The starting design is an antibody Fv, a pair of heavy-chain and light-chain variable domains, modelled against a DUF6894 domain-containing protein from Methylobacterium.

Target sequence: MAERYYFRLSSDGETIEDEVGVLAASIAQAEAEALVLIEEFRRAGDLPDAGEGWRMEIHDGAGTVLRTLQLS

Starting design: VH: QVQLKQSGPGLVQPGGSLSITCTVSGFSLTKYSIHWVRQSPGKGLEWLGVIRYNGKTQYNTPFTSRLSINKDNSKSQVFFKMNSLQSNDTAIYYCARFSISTHGAFLYWGQGTLVTVSA VL: DIQMTQSPVILSVSPGERVSFSCRASQSVSISLHWYQQRTNGSPRLLIKYASTLASGIPSRFSGSGSGTDFTLSINSVESEDIADYYCQQSYEYPLTFGAGTKLELK

A model of the two together, with the target as the first chain:
Amino acid sequence: MAERYYFRLSSDGETIEDEVGVLAASIAQAEAEALVLIEEFRRAGDLPDAGEGWRMEIHDGAGTVLRTLQLS
Amino acid sequence: QVQLKQSGPGLVQPGGSLSITCTVSGFSLTKYSIHWVRQSPGKGLEWLGVIRYNGKTQYNTPFTSRLSINKDNSKSQVFFKMNSLQSNDTAIYYCARFSISTHGAFLYWGQGTLVTVSA
Amino acid sequence: DIQMTQSPVILSVSPGERVSFSCRASQSVSISLHWYQQRTNGSPRLLIKYASTLASGIPSRFSGSGSGTDFTLSINSVESEDIADYYCQQSYEYPLTFGAGTKLELK
């Protein structure tokens, strides 16, 4: 059963929420999609200042953080 | 609701300047970058530049000498200015934005501003 | 700059037919390729992100495939509301670049 997962960018005291998310069959699939997004951000130079501790958190619709991924 | 609303159409004389204001709602300019894209009969859709959440800009190379993008975060406004317009700059100009899960893809677009450069 | 080449320029089909749009990049863009629909007098509307993922709210008759340099957008059964121009766009590197578009019309 596909579920919707959201990709929050977080640092100490700041978050940028993902209002759209993705439908994925599993957290493993959502994580694979998040890794693609991180490569896109990094390659384009669009990361929030990554040297400031930014990371991508994958959470479900209830807000539970299921994975935390490094942006570097 | 995310919305991008652009100031109305413009008529510009050759050599003149273009100014468009993109007013955003439903999100903060301190957290999202605003891109500019134009659509012309001669060149189709062209990416022009971006003003990032932190105020840094990047312009497509042909436009670096005549394009200036600025913003006022407190007013939720992005200001697009281009100088030295010629007839081939006649186009519809759009402001547009990504989302995190659609990064690289323009999910939200302004309604467009038709700019005509008259002879 | 990465050039995006779309073909054909015009597609003419009957309602209910399957149609495919081609987009070719001048160098690999991995899966950083997106598709848009633009109806007369409208702004572009995101259809497909990252080669194959439907954007929110897009009907399932649309699908996308490909990676690297060759990409395809398909509509498995064309409806009259699908009459529009279709564009591909790469986001692999700046400057972001678009194809010249394919016009879909009904016979």

Residues are numbered sequentially along each chain. The heavy-chain CDR-H3 loop sits between the target's strands and a helix, with heavy-chain I100 against target F7, L9, I16, D18 and F41. Heavy-chain R97 and R52 form salt bridges with target E19 and D46, respectively, while the light chain lies along the helix at target L37, E40, R43 and A44. All structures and effects described here are computed predictions for the interface, not measurements. The starting design is the first running best.

What does heavy-chain I100L do in CDR-H3? The modelled interface stays about the same, and the running best is unchanged. Leucine keeps isoleucine's contacts with target F7, L9, D18 and F41, and trades I16 for R8. The two side chains are equal in size and branch at different points, so this largely hydrophobic patch appears to accept either shape.

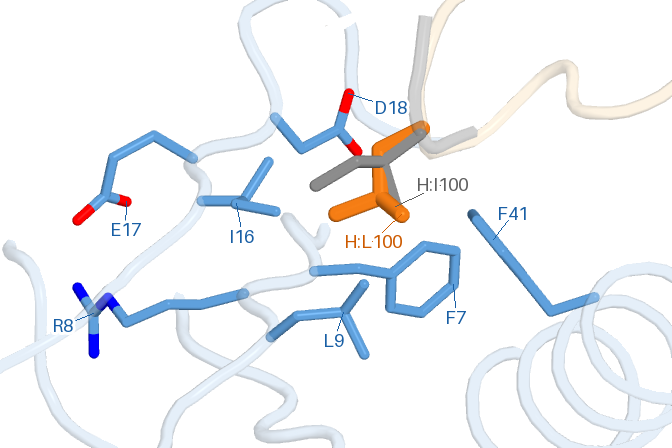
Heavy-chain I100L is shown near target F7, L9, I16 and F41, with the old side chain gray, the new one orange and the target's residues blue. These views use one predicted model apiece and draw its polar contacts as dashes; the description keeps to bonds found in a majority of the models.

How does heavy-chain R97K, also in CDR-H3, fare? Its predicted effect is neutral, so arginine stays. The arginine forms a salt bridge with target E19, whereas the shorter lysine only grazes that residue. Lysine preserves the positive charge, and heavy-chain S99 and Y108 also hydrogen-bond to E19, which may explain why losing the bridge costs so little.

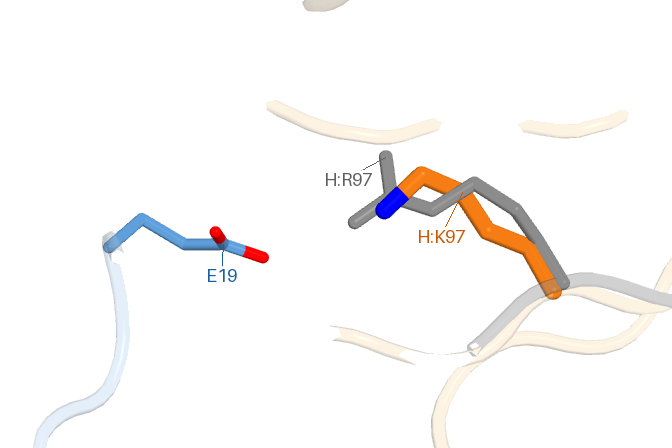
Heavy-chain R97K is shown with target E19.

What follows from light-chain Y92R in CDR-L3? The modelled interaction is about as strong as before, and the replacement is not kept. Both residues rest against target R43 and hydrogen-bond to it through their own backbone, a bond that needs no particular side chain. Arginine also brings a like charge close to R43. Elsewhere, heavy-chain S99 gains a hydrogen bond to target D18, while light-chain S32 loses its bond to R43 and light-chain Y94 its bond to target D46.

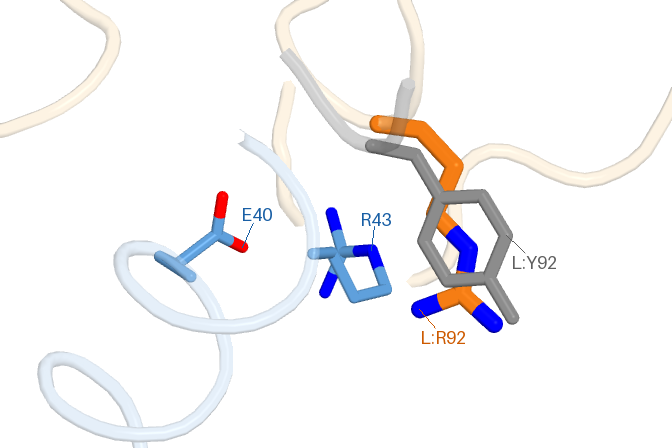
Light-chain Y92R is shown with target E40 and R43.

What happens with heavy-chain I100V + H103F, both in CDR-H3? The pair leaves the modelled interface essentially level and is set aside. Valine gives up target I16 but holds isoleucine's other contacts. Phenylalanine lies against target E40, F41 and D46 as histidine does and adds A44, but it cannot make histidine's hydrogen bond to D46. Light-chain Y94 also loses its bond to D46. This step alone cannot distinguish two neutral replacements from two that cancel.

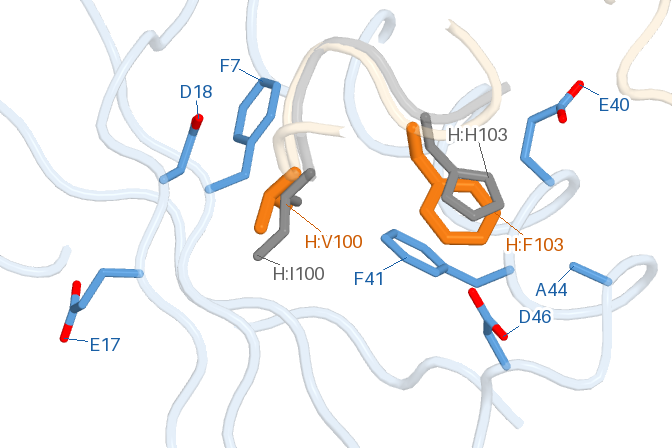
Heavy-chain I100V + H103F is shown with target F7, D18, E40, F41, A44 and D46.

How does the design respond to heavy-chain S99K in CDR-H3? The predicted effect is strongly negative, and serine stays. Serine hydrogen-bonds to target E19, but with lysine the prediction finds no reliable placement, so there are no new contacts to compare. A positive charge might seem suited to this acidic target loop. One plausible reading is that the long side chain has no room where the small hydroxyl fits.

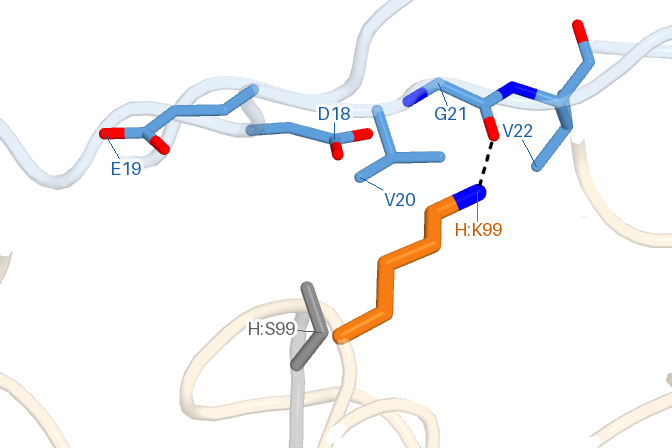
Heavy-chain S99K is shown with the target stretch from D18 to V22.

What comes of heavy-chain F98L, the neighbouring position? The modelled interface deteriorates, so phenylalanine is retained. It only brushes target D46, and leucine makes no consistent contact with the target. Heavy-chain S99 gains a hydrogen bond to target D18, and light-chain S32 loses one to target R43. Those shifts also occur with light-chain Y92R at no cost, so they do not explain the result. The ring may instead help support the shape of CDR-H3.

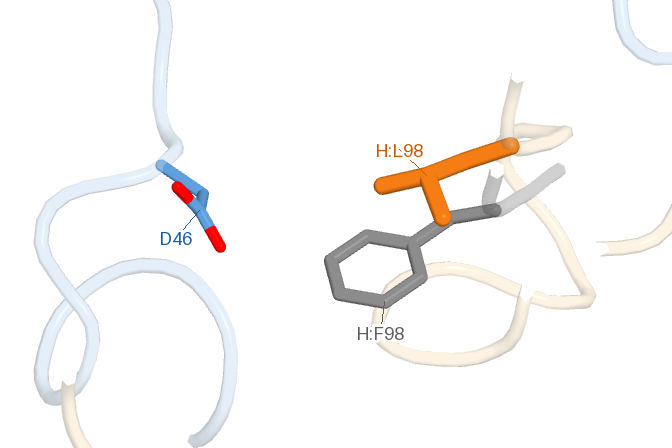
Heavy-chain F98L is shown with target D46.

What is the effect of heavy-chain N54S in CDR-H2? The prediction hardly moves, and the running best stands. Asparagine has only a glancing contact with target D49, and the shorter serine has no lasting one. Light-chain Y94 loses its hydrogen bond to target D46. Position 54 seems too peripheral for this exchange of small polar residues to matter.

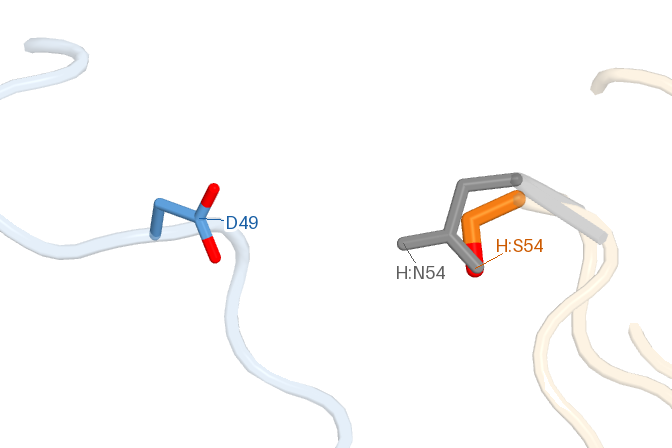
Heavy-chain N54S is shown with target D49.

How does light-chain Y50W in CDR-L2 turn out? The modelled interaction gets neither stronger nor weaker to any clear degree, and tyrosine stays. Both rings lie against target L37 and E40 on the helix, and the only added contact is elsewhere, between heavy-chain K31 and target T15. The helix surface appears to accommodate a larger aromatic ring without rewarding it.

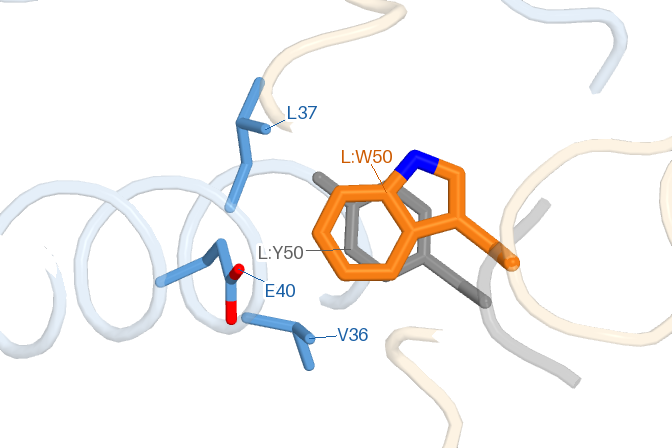
Light-chain Y50W is shown with target V36, L37 and E40.

What does heavy-chain H103I bring to CDR-H3? The net predicted effect is negligible, so it is not adopted. Isoleucine keeps histidine's packing and adds target L37 and A44, but it cannot hydrogen-bond to target D46, and light-chain Y94 loses its bond there too. Meanwhile, heavy-chain S33 gains a bond to D46, and heavy-chain R52 gains bonds to the backbone of target A44 and G45. Wider packing and substitute polar contacts may balance the losses.

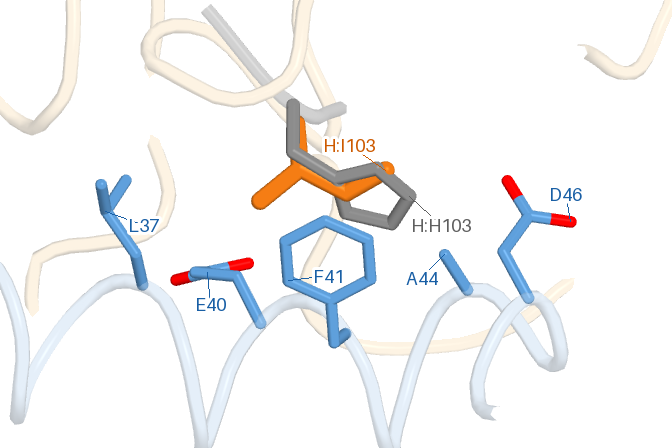
Heavy-chain H103I is shown with target L37, E40, F41, A44 and D46.

What happens with heavy-chain I100V by itself? The modelled interface improves, and this becomes the running best. Valine still meets target F7, L9, D18 and F41 but no longer I16, and heavy-chain S99 gains a hydrogen bond to D18. That bond has appeared in other steps without benefit, so it is an incomplete explanation. Being smaller than isoleucine or leucine, valine may let the loop settle more comfortably. The result also suggests that H103F offsets this gain when the two are paired.

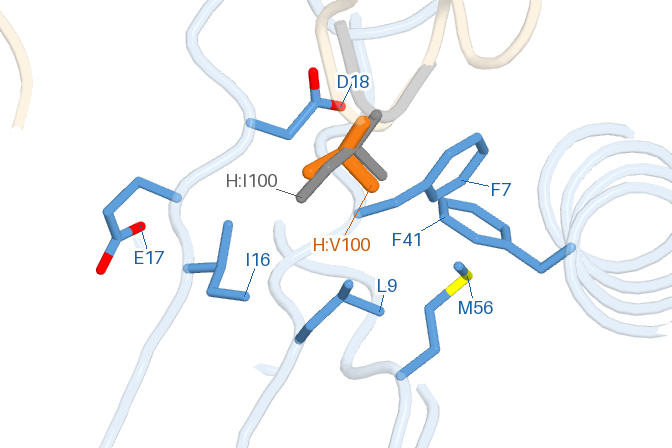
Heavy-chain I100V is shown with target F7, L9, I16, D18 and F41.

With valine in place, how does heavy-chain H103Y fare? The modelled interaction gets stronger, and tyrosine joins the running best. It preserves histidine's packing on target E40, F41 and D46, adds A44, and still hydrogen-bonds to D46. Light-chain Y50 also reaches target V36, while light-chain Y94 loses its bond to D46. Phenylalanine and isoleucine both reach A44 but lack a polar tip, so tyrosine's advantage probably lies in combining broader packing with the hydrogen bond.

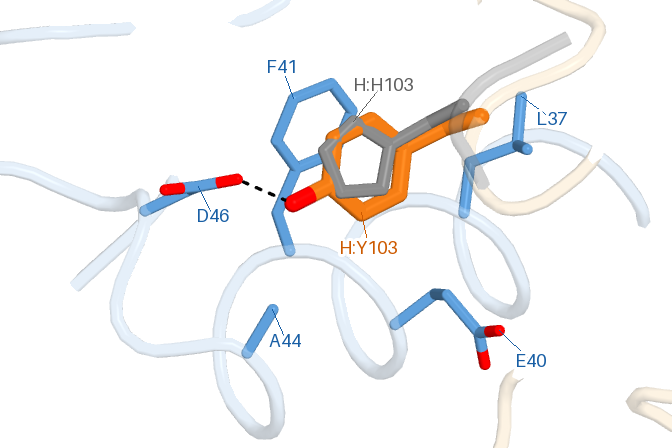
Heavy-chain H103Y is shown with target E40, F41, A44 and D46.

What does heavy-chain K31F do in CDR-H1? The modelled interface deteriorates sharply, and lysine stays. Both residues touch target I16, but only lysine hydrogen-bonds to the backbone of target T15. Losses extend to the helix, where light-chain I31 and Y50 leave target V36 and light-chain S91 loses its hydrogen bond to target E40. A rigid ring at this strand may shift the whole Fv, and it also removes a positive charge facing an acidic target.

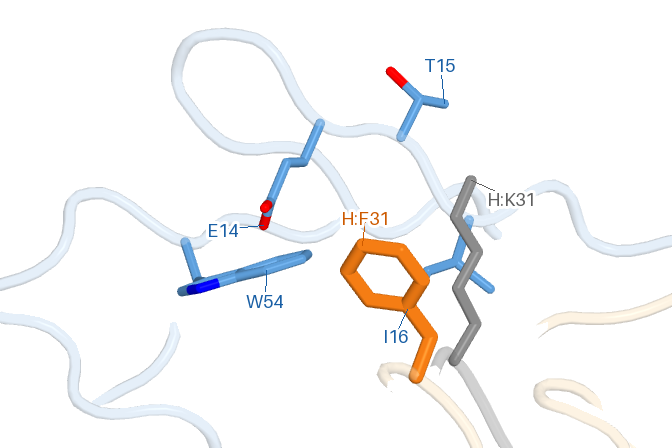
Heavy-chain K31F is shown with target E14, T15 and I16.

What results from heavy-chain K31Y + V100I? The modelled interaction gets much weaker, and neither replacement is carried forward. Like phenylalanine, tyrosine at 31 touches target I16 without the bond to the T15 backbone. Isoleucine at 100 regains I16 but loses target F7. Both may contribute, since an aromatic ring at 31 and isoleucine at 100 are each less favored in earlier comparisons, but this step cannot divide the loss between them.

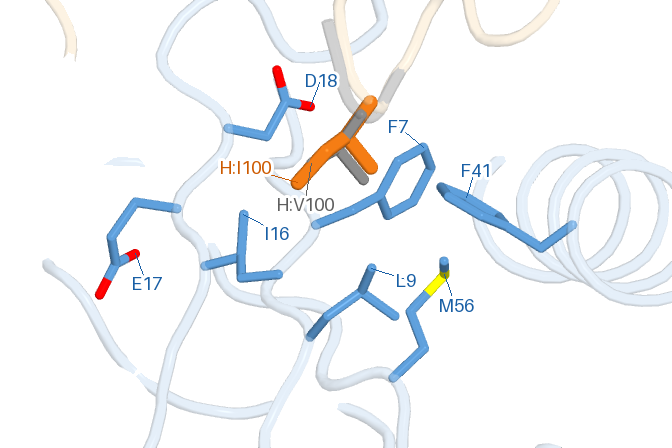
The heavy-chain V100I replacement is shown with target F7, L9, I16, D18 and F41.

How does light-chain Y50M compare with the running best? Its predicted effect is markedly negative, so tyrosine remains. The ring spans target V36, L37 and E40, whereas methionine touches only V36. Since tryptophan is tolerated here in an earlier step, the helix seems to need a broad, flat face that a slender, flexible side chain cannot supply.

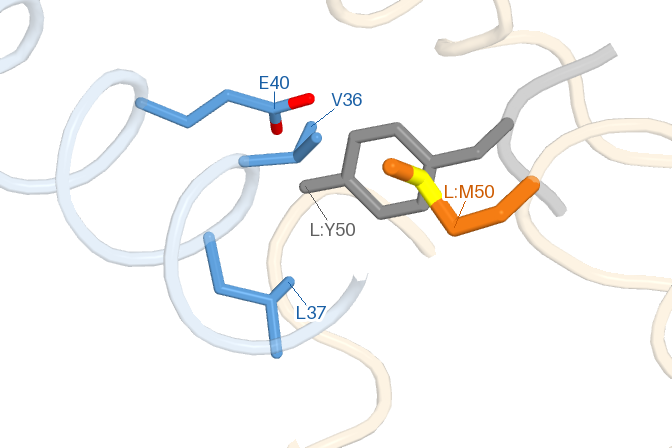
Light-chain Y50M is shown with target V36, L37 and E40.

What do light-chain T53N + A55L do in CDR-L2? The predicted effect is positive, and both enter the running best. Neither original residue contacts the target consistently. Asparagine rests on target V22 and uses its amide to hydrogen-bond to target E33, while leucine just skims target V20. Elsewhere, heavy-chain T102 meets V20, the backbone of heavy-chain S101 bonds to target D18, and light-chain framework residue K49 bonds to the backbone of target G21. The pair appears to extend the interface, but neither replacement is tested alone, so the credit belongs to them jointly.

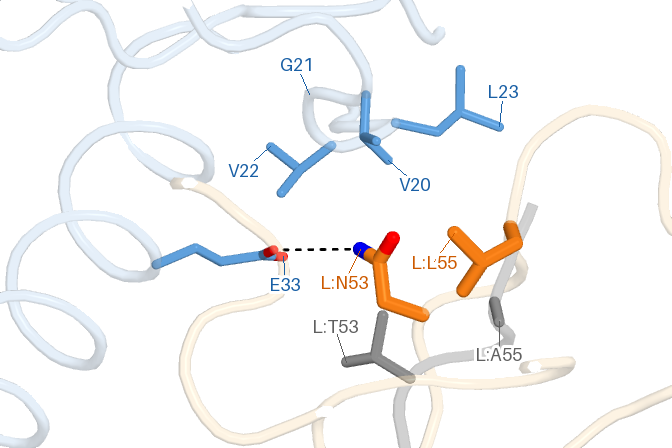
Light-chain T53N + A55L is shown with target V20, G21, V22 and E33.

What is the outcome of heavy-chain S33H + V100I, in CDR-H1 and CDR-H3? The modelled interface deteriorates greatly, and the running best holds. Serine at 33 has no regular target contact, and the bulkier histidine only grazes target D46. Isoleucine adds target I16 to valine's contacts with F7, L9 and D18, and heavy-chain S99 gains a bond to D18. Along the helix, heavy-chain Y103 loses target A44, light-chain Y50 loses V36, and light-chain S32 loses its bond to R43. Added bulk may unseat the Fv, though histidine's own share is unknown.

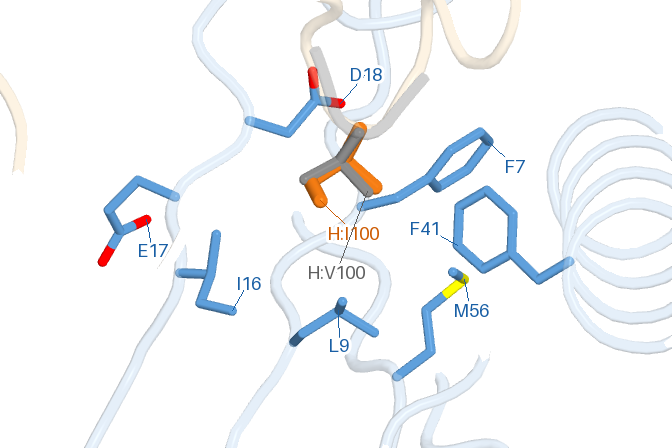
The heavy-chain V100I replacement is shown with target F7, L9, I16 and D18.

The best design overall carries heavy-chain I100V + H103Y and light-chain T53N + A55L. Its modelled interaction is far stronger than that of the starting design, and its interface is predicted with confidence.

Final design: VH: QVQLKQSGPGLVQPGGSLSITCTVSGFSLTKYSIHWVRQSPGKGLEWLGVIRYNGKTQYNTPFTSRLSINKDNSKSQVFFKMNSLQSNDTAIYYCARFSVSTYGAFLYWGQGTLVTVSA VL: DIQMTQSPVILSVSPGERVSFSCRASQSVSISLHWYQQRTNGSPRLLIKYASNLLSGIPSRFSGSGSGTDFTLSINSVESEDIADYYCQQSYEYPLTFGAGTKLELK

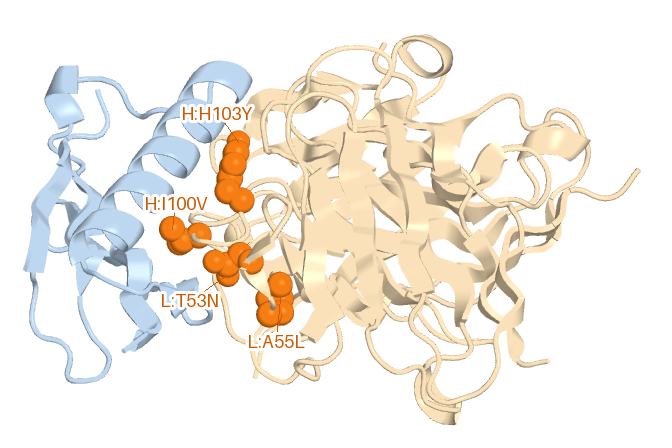
The whole final complex is shown with the target pale blue, the binder pale orange and the side chains that differ from the start as orange spheres.

For this target, the predictions favor a compact hydrophobic side chain, valine, at heavy-chain 100 against target F7 and L9. At heavy-chain 103 they favor tyrosine, which covers target E40, F41 and A44 while hydrogen-bonding to D46. The target's helix is best met by an aromatic ring at light-chain 50, with light-chain S32 and S91 bonding to target E40. Light-chain N53 and L55 are favored together, near target V20, V22 and E33.

The predictions also favor keeping heavy-chain K31 by the target T15 backbone, F98 within CDR-H3, and the small, polar S99 at target E19. Heavy-chain 54 and 97 and light-chain 92 tolerate the replacements tried, without gain. They disfavor aromatic rings at heavy-chain 31, leucine at 98, lysine at 99, histidine at 33 combined with isoleucine at 100, and methionine at light-chain 50.